# Mutating a minibinder against N-acetylmuramoyl-L-alanine amidase

The target was an N-acetylmuramoyl-L-alanine amidase from Gammaproteobacteria.

Target sequence: MERTINTLVIHCAATPNGRWTTVEDIDGWHRDRGFRRLPTLIGFNQPRLRHIGYHFVVYISGAVATGRGLREVGAHARGHNETSIGICLVGTDRFTAAQWSALRDFVTGITIKYPGMKVMGHNEVSKKSCPGFDVQAWLVRGMKPEPENILEDVR

Starting binder: MSERERDVRRIVREVNRALRRFKRENPEIVEIRVFDFVDEDDVNFIIAFTFKSGEIIIAFLEVPLKR

Folding the sequences together gives this model.
């Protein structure tokens, strides 16, 4: 069954900045929160991730992993899951240069697939601080992050 | 692993191979970043080409899955 997708919601994982976190970690946390995927849809993408609510996760390396398939309703933004894609940056409010580059390229590309797609942060539709930056301001600046939101190399 | 998962992996592998060849043939390209994901009918690719000039061009590609 096909759903209308008109929104991208950007999240953070609320994990310590710079801590390595995987889709398997997130899947375990979403299991504990009671998130479940429908048996009829799970087989289209990442069937081993039984609980993950996001469609995409951006690792601290800038690699983009997948979760739920595009036709699968997510579990990431109460009241907005039906018509949105959820993408999650590992971290809280400081992300690596590689994560910022990956997010920029992903947002540019996904809006080609879905012309007119609205891009927003989770904090625009909830009381949470997630994703730790002002997405609208970031978009207006050409997807260039503020210095305080960049995680520099850790030695 | 299901037949669908094998087909997705095969398509991803073939596209990445083609992009590596394309990069070798076009030395003005310094990096190709690729994101792949599936919907019910297609493997989708977002492809970012970074040039020596610093310019970035984004392409979108859909490759149908077998029924």
């Amino acid at each position: 069954m096909e759903r209308t997708i008109n929104t991208l919601v950007i999240h953070c994982a609320a994990t310590p900045n710079g801590r390595w976190t995987t889709v398997e970690d997130i899947d375990g946390w979403h299991r504990d929160r009671g998130f479940r995927r429908l048996p009829t849809l799970i087989g289209f993408n990442q069937p081993r991730l039984r609980h993950i609510g996001y469609h995409f996760v951006v690792y601290i390396s800038g690699a983009v992993a997948t979760g739920r398939g595009l036709r699968e309703v997510g579990a990431h933004a109460r009241g907005h899951n039906e018509t949105s894609i959820g993408i999650c940056l590992v971290g809280t409010d400081r992300f690596t240069a590689a994560q910022w580059s990956a997010l920029r390229d992903f947002v540019t590309g996904i809006t080609i697939k879905y012309p007119g797609m609205k891009v927003m942060g989770h904090n625009e539709v909830s009381k949470k601080s997630c994703p730790g930056f002002d997405v609208q301001a970031w978009l207006v600046r050409g997807m260039k992050p503020e210095p305080e939101n960049i995680l520099e190399d850790v030695r | 692993m299901s037949e669908r998962e094998r087909d997705v992996r095969r398509i991803v592998r073939e596209v990445n191979r083609a992009l590596r060849r394309f990069k070798r043939e076009n030395p003005e390209i310094v990096e190709i970043r690729v994101f792949d994901f599936v919907d019910e009918d297609d493997v989708n690719f977002i492809i970012a080409f970074t040039f020596k000039s610093g310019e970035i061009i984004i392409a979108f590609l859909e490759v149908p899955l077998k029924r």

Every structure and outcome here was predicted by computation, and none was measured.

## 1. Phe35Met/Val38Ala

The predicted interaction between the target and the Phe35Met/Val38Ala candidate benefited. Both mutations sat on the binder's first strand. Methionine kept the phenylalanine's contacts with target Val64, Ala102 and Phe106 but left Asp105, while alanine only grazed Asn45, where valine had rested. A flexible chain may suit that hydrophobic patch, though we cannot credit either mutation alone. This became the template, our running best.

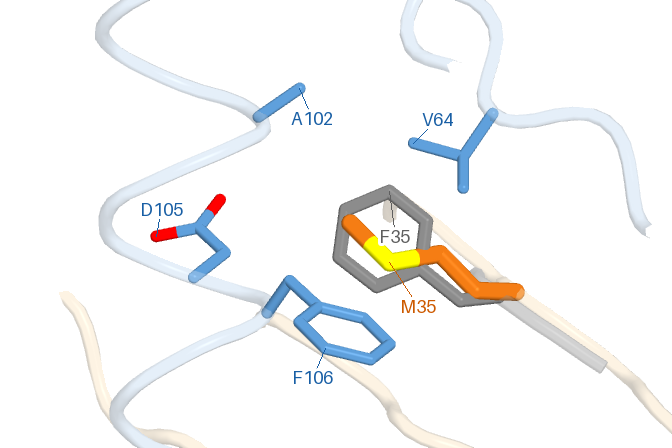
Phe35Met beside target Val64, Ala102, Asp105 and Phe106, with the old side chain gray, the new one orange and target residues blue. Each close-up shows one of several predicted models, with close polar atoms joined by dashes; only those that persist from model to model count as bonds in the text.

## 2. Phe37Tyr/Glu40Trp

Once Phe37Tyr/Glu40Trp was introduced, the binder became a much weaker one in the prediction. Tyrosine, on the first strand, still lay against target Phe56 and Leu70. In the following loop, tryptophan reached target Leu41 but gave up glutamate's salt bridge to Arg71. The lost charge or a poorly accommodated hydroxyl could be responsible.

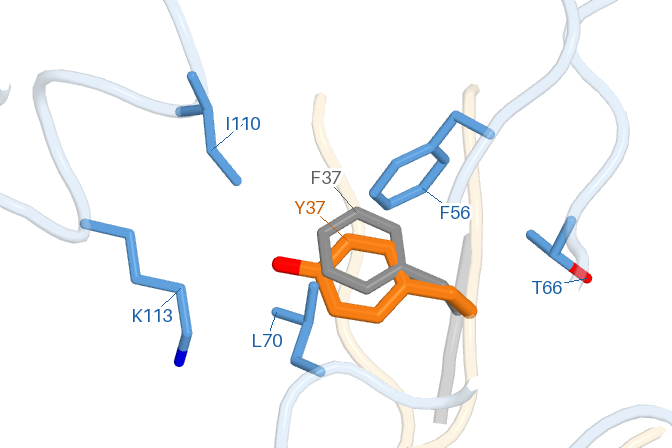
Phe37Tyr with target Phe56, Thr66, Leu70, Ile110 and Lys113.

## 3. Arg4Met/Arg33Asp/Glu40Arg

With Arg4Met/Arg33Asp/Glu40Arg, the predicted hold on the target was far looser. The candidate could not be placed reliably, so we have only the old contacts to go on. Binder Arg4 had hydrogen-bonded to the target's Phe44 backbone, while Arg33 and Glu40 had paired with target Asp105 and Arg71. Reversing both charges plausibly turned attraction into repulsion.

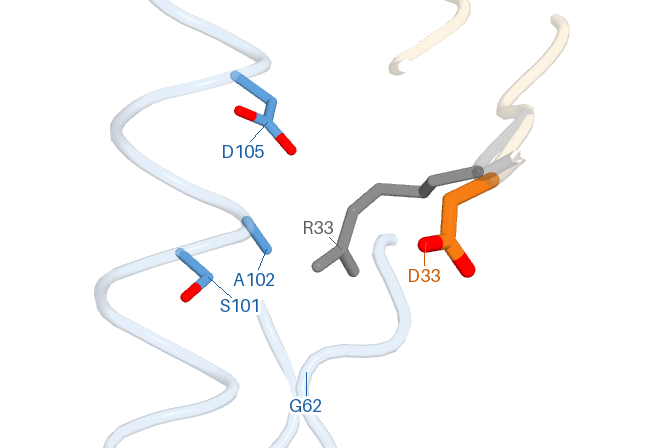
Arg33Asp, laid onto the earlier design's pose, with target Ser101, Ala102 and Asp105.

## 4. Arg4Leu/Glu5Asp/Asp39Glu

The modelled interaction suffered with Arg4Leu/Glu5Asp/Asp39Glu. On the binder's helix, leucine still touched target Phe44 but could not supply arginine's hydrogen bond, and position 5 had no lasting contact either way. The longer Glu39, in the loop, gained a hydrogen bond to the target's Leu70 backbone. These offsetting changes leave the decline without a clear cause.

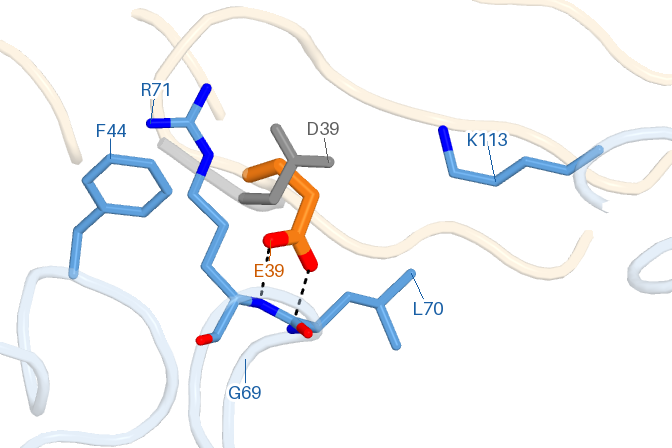
Asp39Glu with target Gly69, Leu70, Arg71 and Lys113.

## 5. Ile58Ser

Ile58Ser made the design a tighter binder, by prediction. On the third strand, isoleucine had leaned against target Asp105, Thr108 and Ile112; serine kept only Thr108, and binder Asn44 lost its hydrogen bond to target Lys113. Those losses do not explain a gain, although a small polar residue might sit more comfortably near the charged Asp105. This candidate became the template.

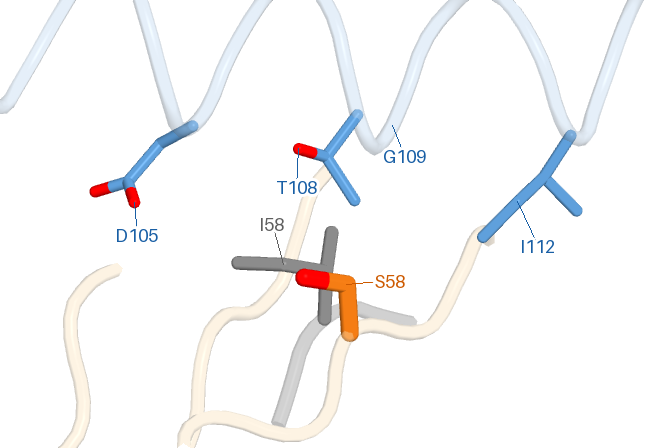
Ile58Ser with target Asp105, Thr108, Gly109 and Ile112.

## 6. Ser2Thr/Ala38Val/Ile57Leu

Next came Ser2Thr/Ala38Val/Ile57Leu, and the computed hold was neither tighter nor looser. Binder positions 2 and 57 stayed clear of the target, and valine at 38 brushed target Asn45 just as alanine had. These conservative mutations gave the interface little to notice, and the template stayed.

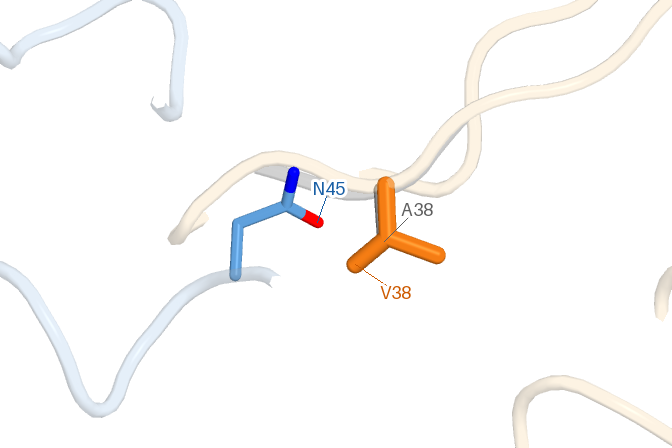
Ala38Val with target Asn45.

## 7. Arg33Met

The target's predicted interaction with the Arg33Met candidate suffered. This first-strand arginine had formed a salt bridge with target Asp105, despite lying near the positive Arg104. Methionine still touched Asp105, but offered it no charge. Since this mutation came alone, we can infer that the bridge was worth more than relief from the nearby repulsion.

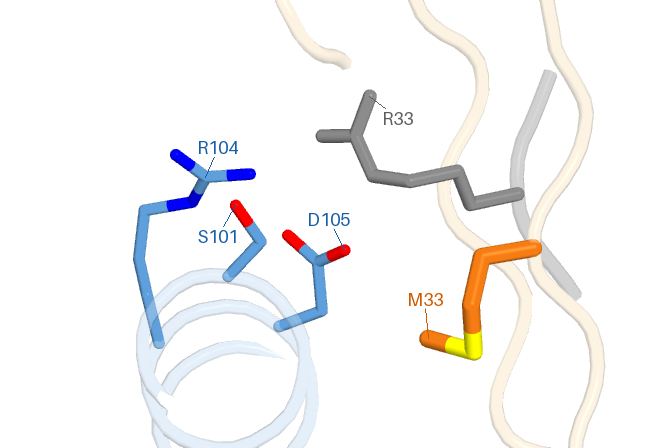
Arg33Met with target Ser101, Arg104 and Asp105.

## 8. Glu40Leu/Ser58Lys/Phe60Leu

Once Glu40Leu/Ser58Lys/Phe60Leu was in place, the binder was predicted to be much weaker. Leu40 kept contact with target Phe44 and Arg71 but lost the salt bridge. On the third strand, Lys58 brought positive charge near target Arg104, and Leu60 no longer covered Gly109 as the ring had. Any of these could have hurt.

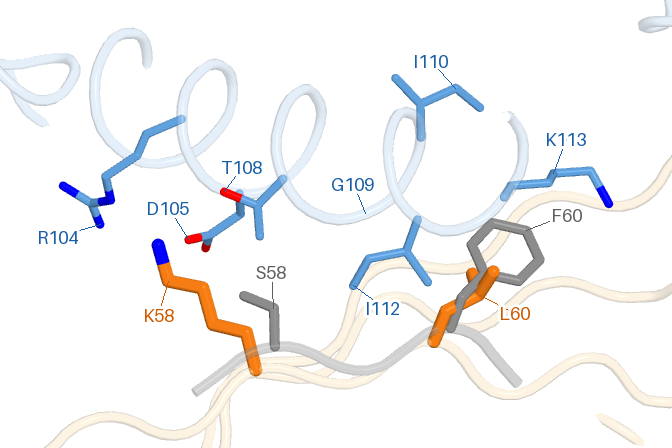
Phe60Leu and Ser58Lys with target Arg104, Thr108, Gly109, Ile112 and Lys113.

## 9. Glu40Asp/Asn44Val/Ile56Val

For Glu40Asp/Asn44Val/Ile56Val, the modelled hold was far looser. Aspartate preserved the salt bridge to target Arg71 but, being shorter, no longer reached Phe44. The valines, on the binder's second and third strands, lost faint contacts with target Lys113 and Arg104. Reach may matter at position 40 as well as charge, though the valines could share the blame.

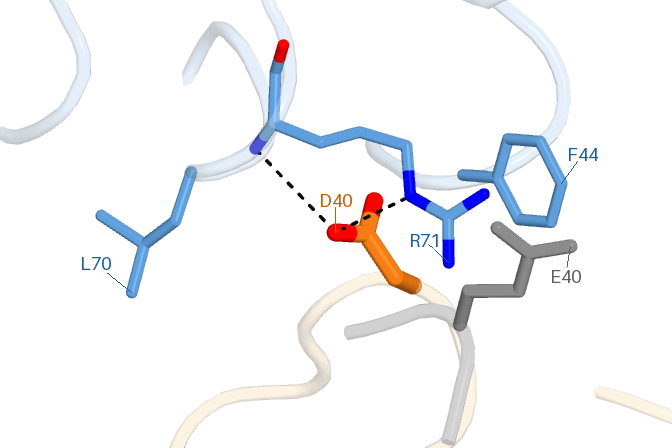
Glu40Asp with target Phe44, Leu70 and Arg71.

## 10. Arg33Tyr

The computed interaction suffered with Arg33Tyr. Tyrosine lay against target Asp105 without replacing the salt bridge, and binder Met35 traded target Ala102 and Asp105 for Phe56. So an aromatic ring and a flexible methionine had each fallen short at position 33, suggesting that contact alone could not stand in for charge.

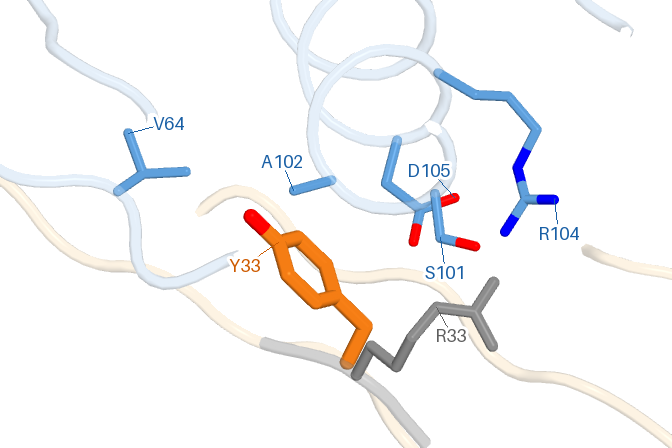
Arg33Tyr with target Ala102, Arg104 and Asp105.

## 11. Ile56Phe/Phe60Ala

Introducing Ile56Phe/Phe60Ala gave a much weaker predicted binder. The new ring at 56 settled against target Arg104 and Thr108, while Ala60 kept Ile112 and Lys113 but left Gly109. Glycine has no side chain, so it leaves an open patch on the target's helix. A ring can cover that patch, and removing it probably cost more than position 56 returned.

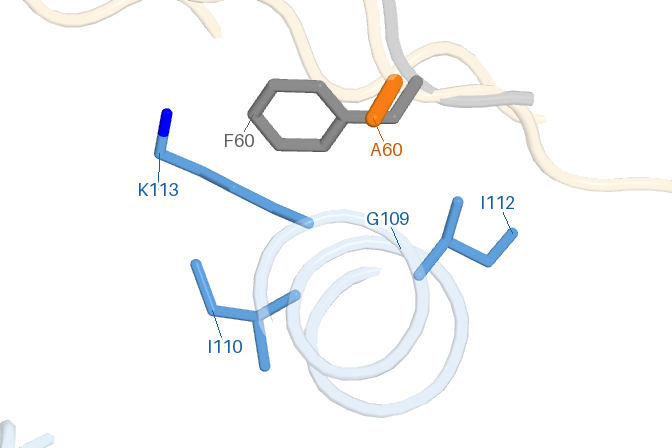
Phe60Ala with target Gly109, Ile110, Ile112 and Lys113.

## 12. Met35Arg/Asp39Thr

With Met35Arg/Asp39Thr, the expected hold was far looser. Arginine gained a salt bridge to target Asp105 and a hydrogen bond to the Gly62 backbone, but abandoned Val64 and Phe106. Thr39 rested on target Leu70, and binder Glu40 lost its bridge to Arg71. The new polar contacts seem to have been a poor trade for methionine's hydrophobic ones.

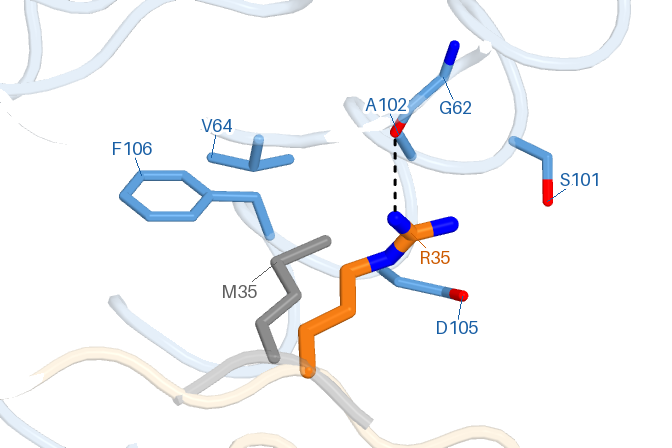
Met35Arg with target Gly62, Val64, Asp105 and Phe106.

## 13. Phe37Tyr/Ala38Phe/Phe60Trp

The predicted interaction with the Phe37Tyr/Ala38Phe/Phe60Trp candidate suffered badly. Tyr37 moved from target Leu70 to Thr66, Phe38 merely skimmed Asn45, and Trp60 exchanged Ile112 for Ile110. The extra bulk mostly rearranged contacts. Tyrosine at 37 had now appeared in both this candidate and candidate 2, which made it a suspect without isolating it.

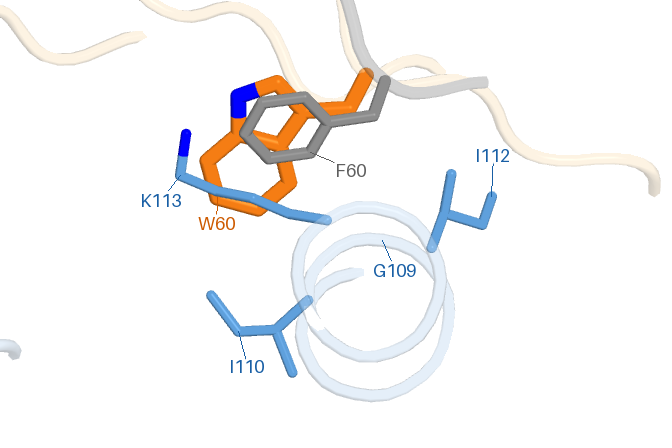
Phe60Trp with target Gly109, Ile110, Ile112 and Lys113.

## 14. Arg33Lys/Phe37Met/Ile56Met

Once Arg33Lys/Phe37Met/Ile56Met was introduced, the modelled binder became much weaker. Lysine kept the bridge to target Asp105 and added a hydrogen bond to Ser101. Met37 spread beyond target Phe56 and Leu70 to His55, Thr66, Arg68 and Gly69, and Met56 lay along Arg104. These broader contacts do not account for the drop, though the rigid ring at 37 may have been missed.

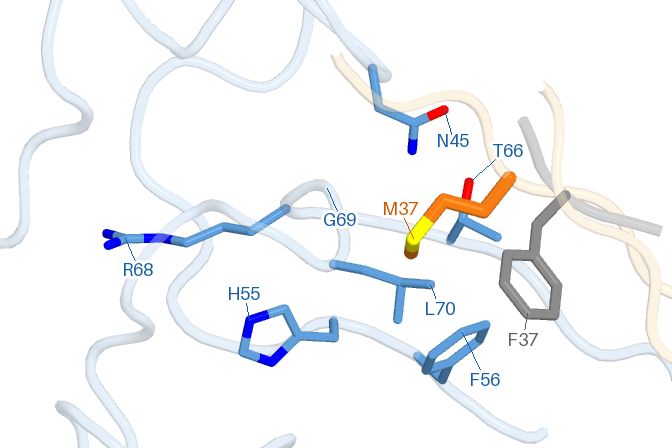
Phe37Met with target His55, Phe56, Thr66, Gly69 and Leu70.

## 15. Arg4Phe/Glu62Ile

With Arg4Phe/Glu62Ile, the predicted hold was essentially unchanged. The new ring on the binder's helix met target Phe44, which arginine had only grazed in this template. On the third strand, isoleucine gave up glutamate's salt bridge to target Lys113. A gain and a loss may have cancelled, or neither mattered much. The template stayed.

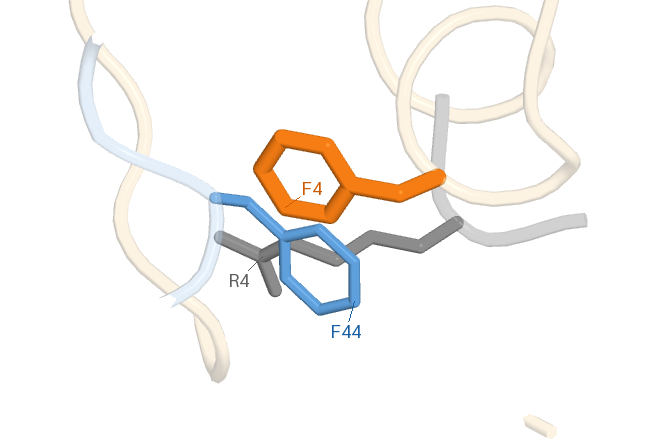
Arg4Phe with target Phe44.

## 16. Phe37Leu/Ile46Tyr/Ala48Arg

The computed interaction suffered heavily with Phe37Leu/Ile46Tyr/Ala48Arg. The binder shifted, and Leu37 left target Leu70 for Val64 and Phe106. On the second strand, Tyr46 kept isoleucine's contacts with target Phe106 and Gly109. Arg48 bridged to target Asp105, close to the positive Arg104, while binder Arg33 lost its own bridge. Larger residues mid-sheet may have pushed the binder out of position.

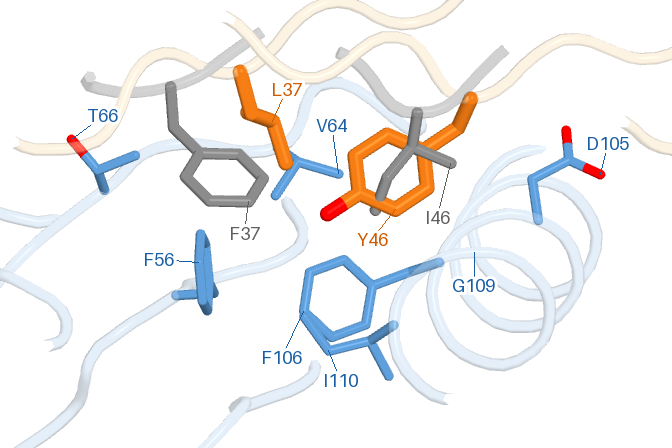
Phe37Leu and Ile46Tyr with target Phe56, Val64, Phe106 and Gly109.

## 17. Ala38Val/Ser53Asn/Ile56Glu

Once Ala38Val/Ser53Asn/Ile56Glu was introduced, the design became a tighter predicted binder. Glu56 formed a salt bridge with target Arg104, which isoleucine had hardly reached, although it also approached the negative Asp105. Val38 made a backbone hydrogen bond to target Asn45, and Asn53, in a loop, stayed off the interface. Binder Glu40 exchanged its salt bridge for hydrogen bonds to the target's Leu70 and Arg71 backbone.

Valine at 38 had been part of a neutral candidate earlier, so Glu56 is the likeliest contributor, though it was never tried alone. This candidate became the template.

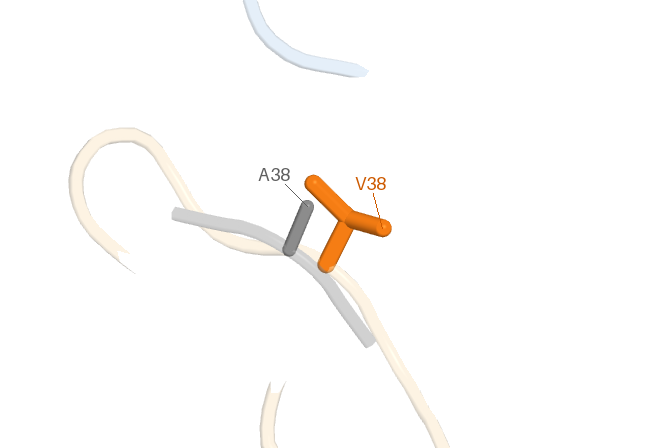
Ala38Val, with no target residue close enough to be drawn.

## What this target wants from a binder

Candidate 17 was the best overall, predicted to bind far better than the start and with a confidently modelled interface. It carried Phe35Met, Ser53Asn, Ile56Glu and Ile58Ser, with position 38 back at valine.

Final binder: MSERERDVRRIVREVNRALRRFKRENPEIVEIRVMDFVDEDDVNFIIAFTFKNGEEISAFLEVPLKR

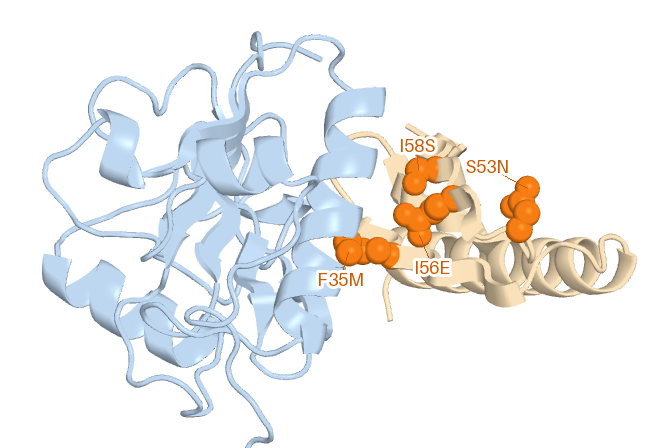
The whole final complex, with the target pale blue, the binder pale orange and side chains that differ from the start as orange spheres.

The predictions favor a sheet with a hydrophobic center: binder Met35 against target Val64, Ala102 and Phe106, Phe37 against Phe56, Ile46 against Phe106 and Gly109, and Phe60 over Gly109 through Lys113. Every candidate that replaced either ring fared much worse, though always alongside other mutations.

Around that center, they favor matched charges, with binder Arg33 facing target Asp105, Glu56 facing Arg104, and Asp41 facing Arg71. Glutamate appears preferred at binder position 40, where it can reach target Phe44 and bond to either the side chain or the backbone of Arg71. Binder position 58 did better with a small serine than with isoleucine, while positions 4 and 62 tolerated a joint change.

They argue against removing the charge at 33, placing positive residues at 35, 48 or 58, and adding bulk to the center. Extra contacts alone did not promise a tighter predicted binder.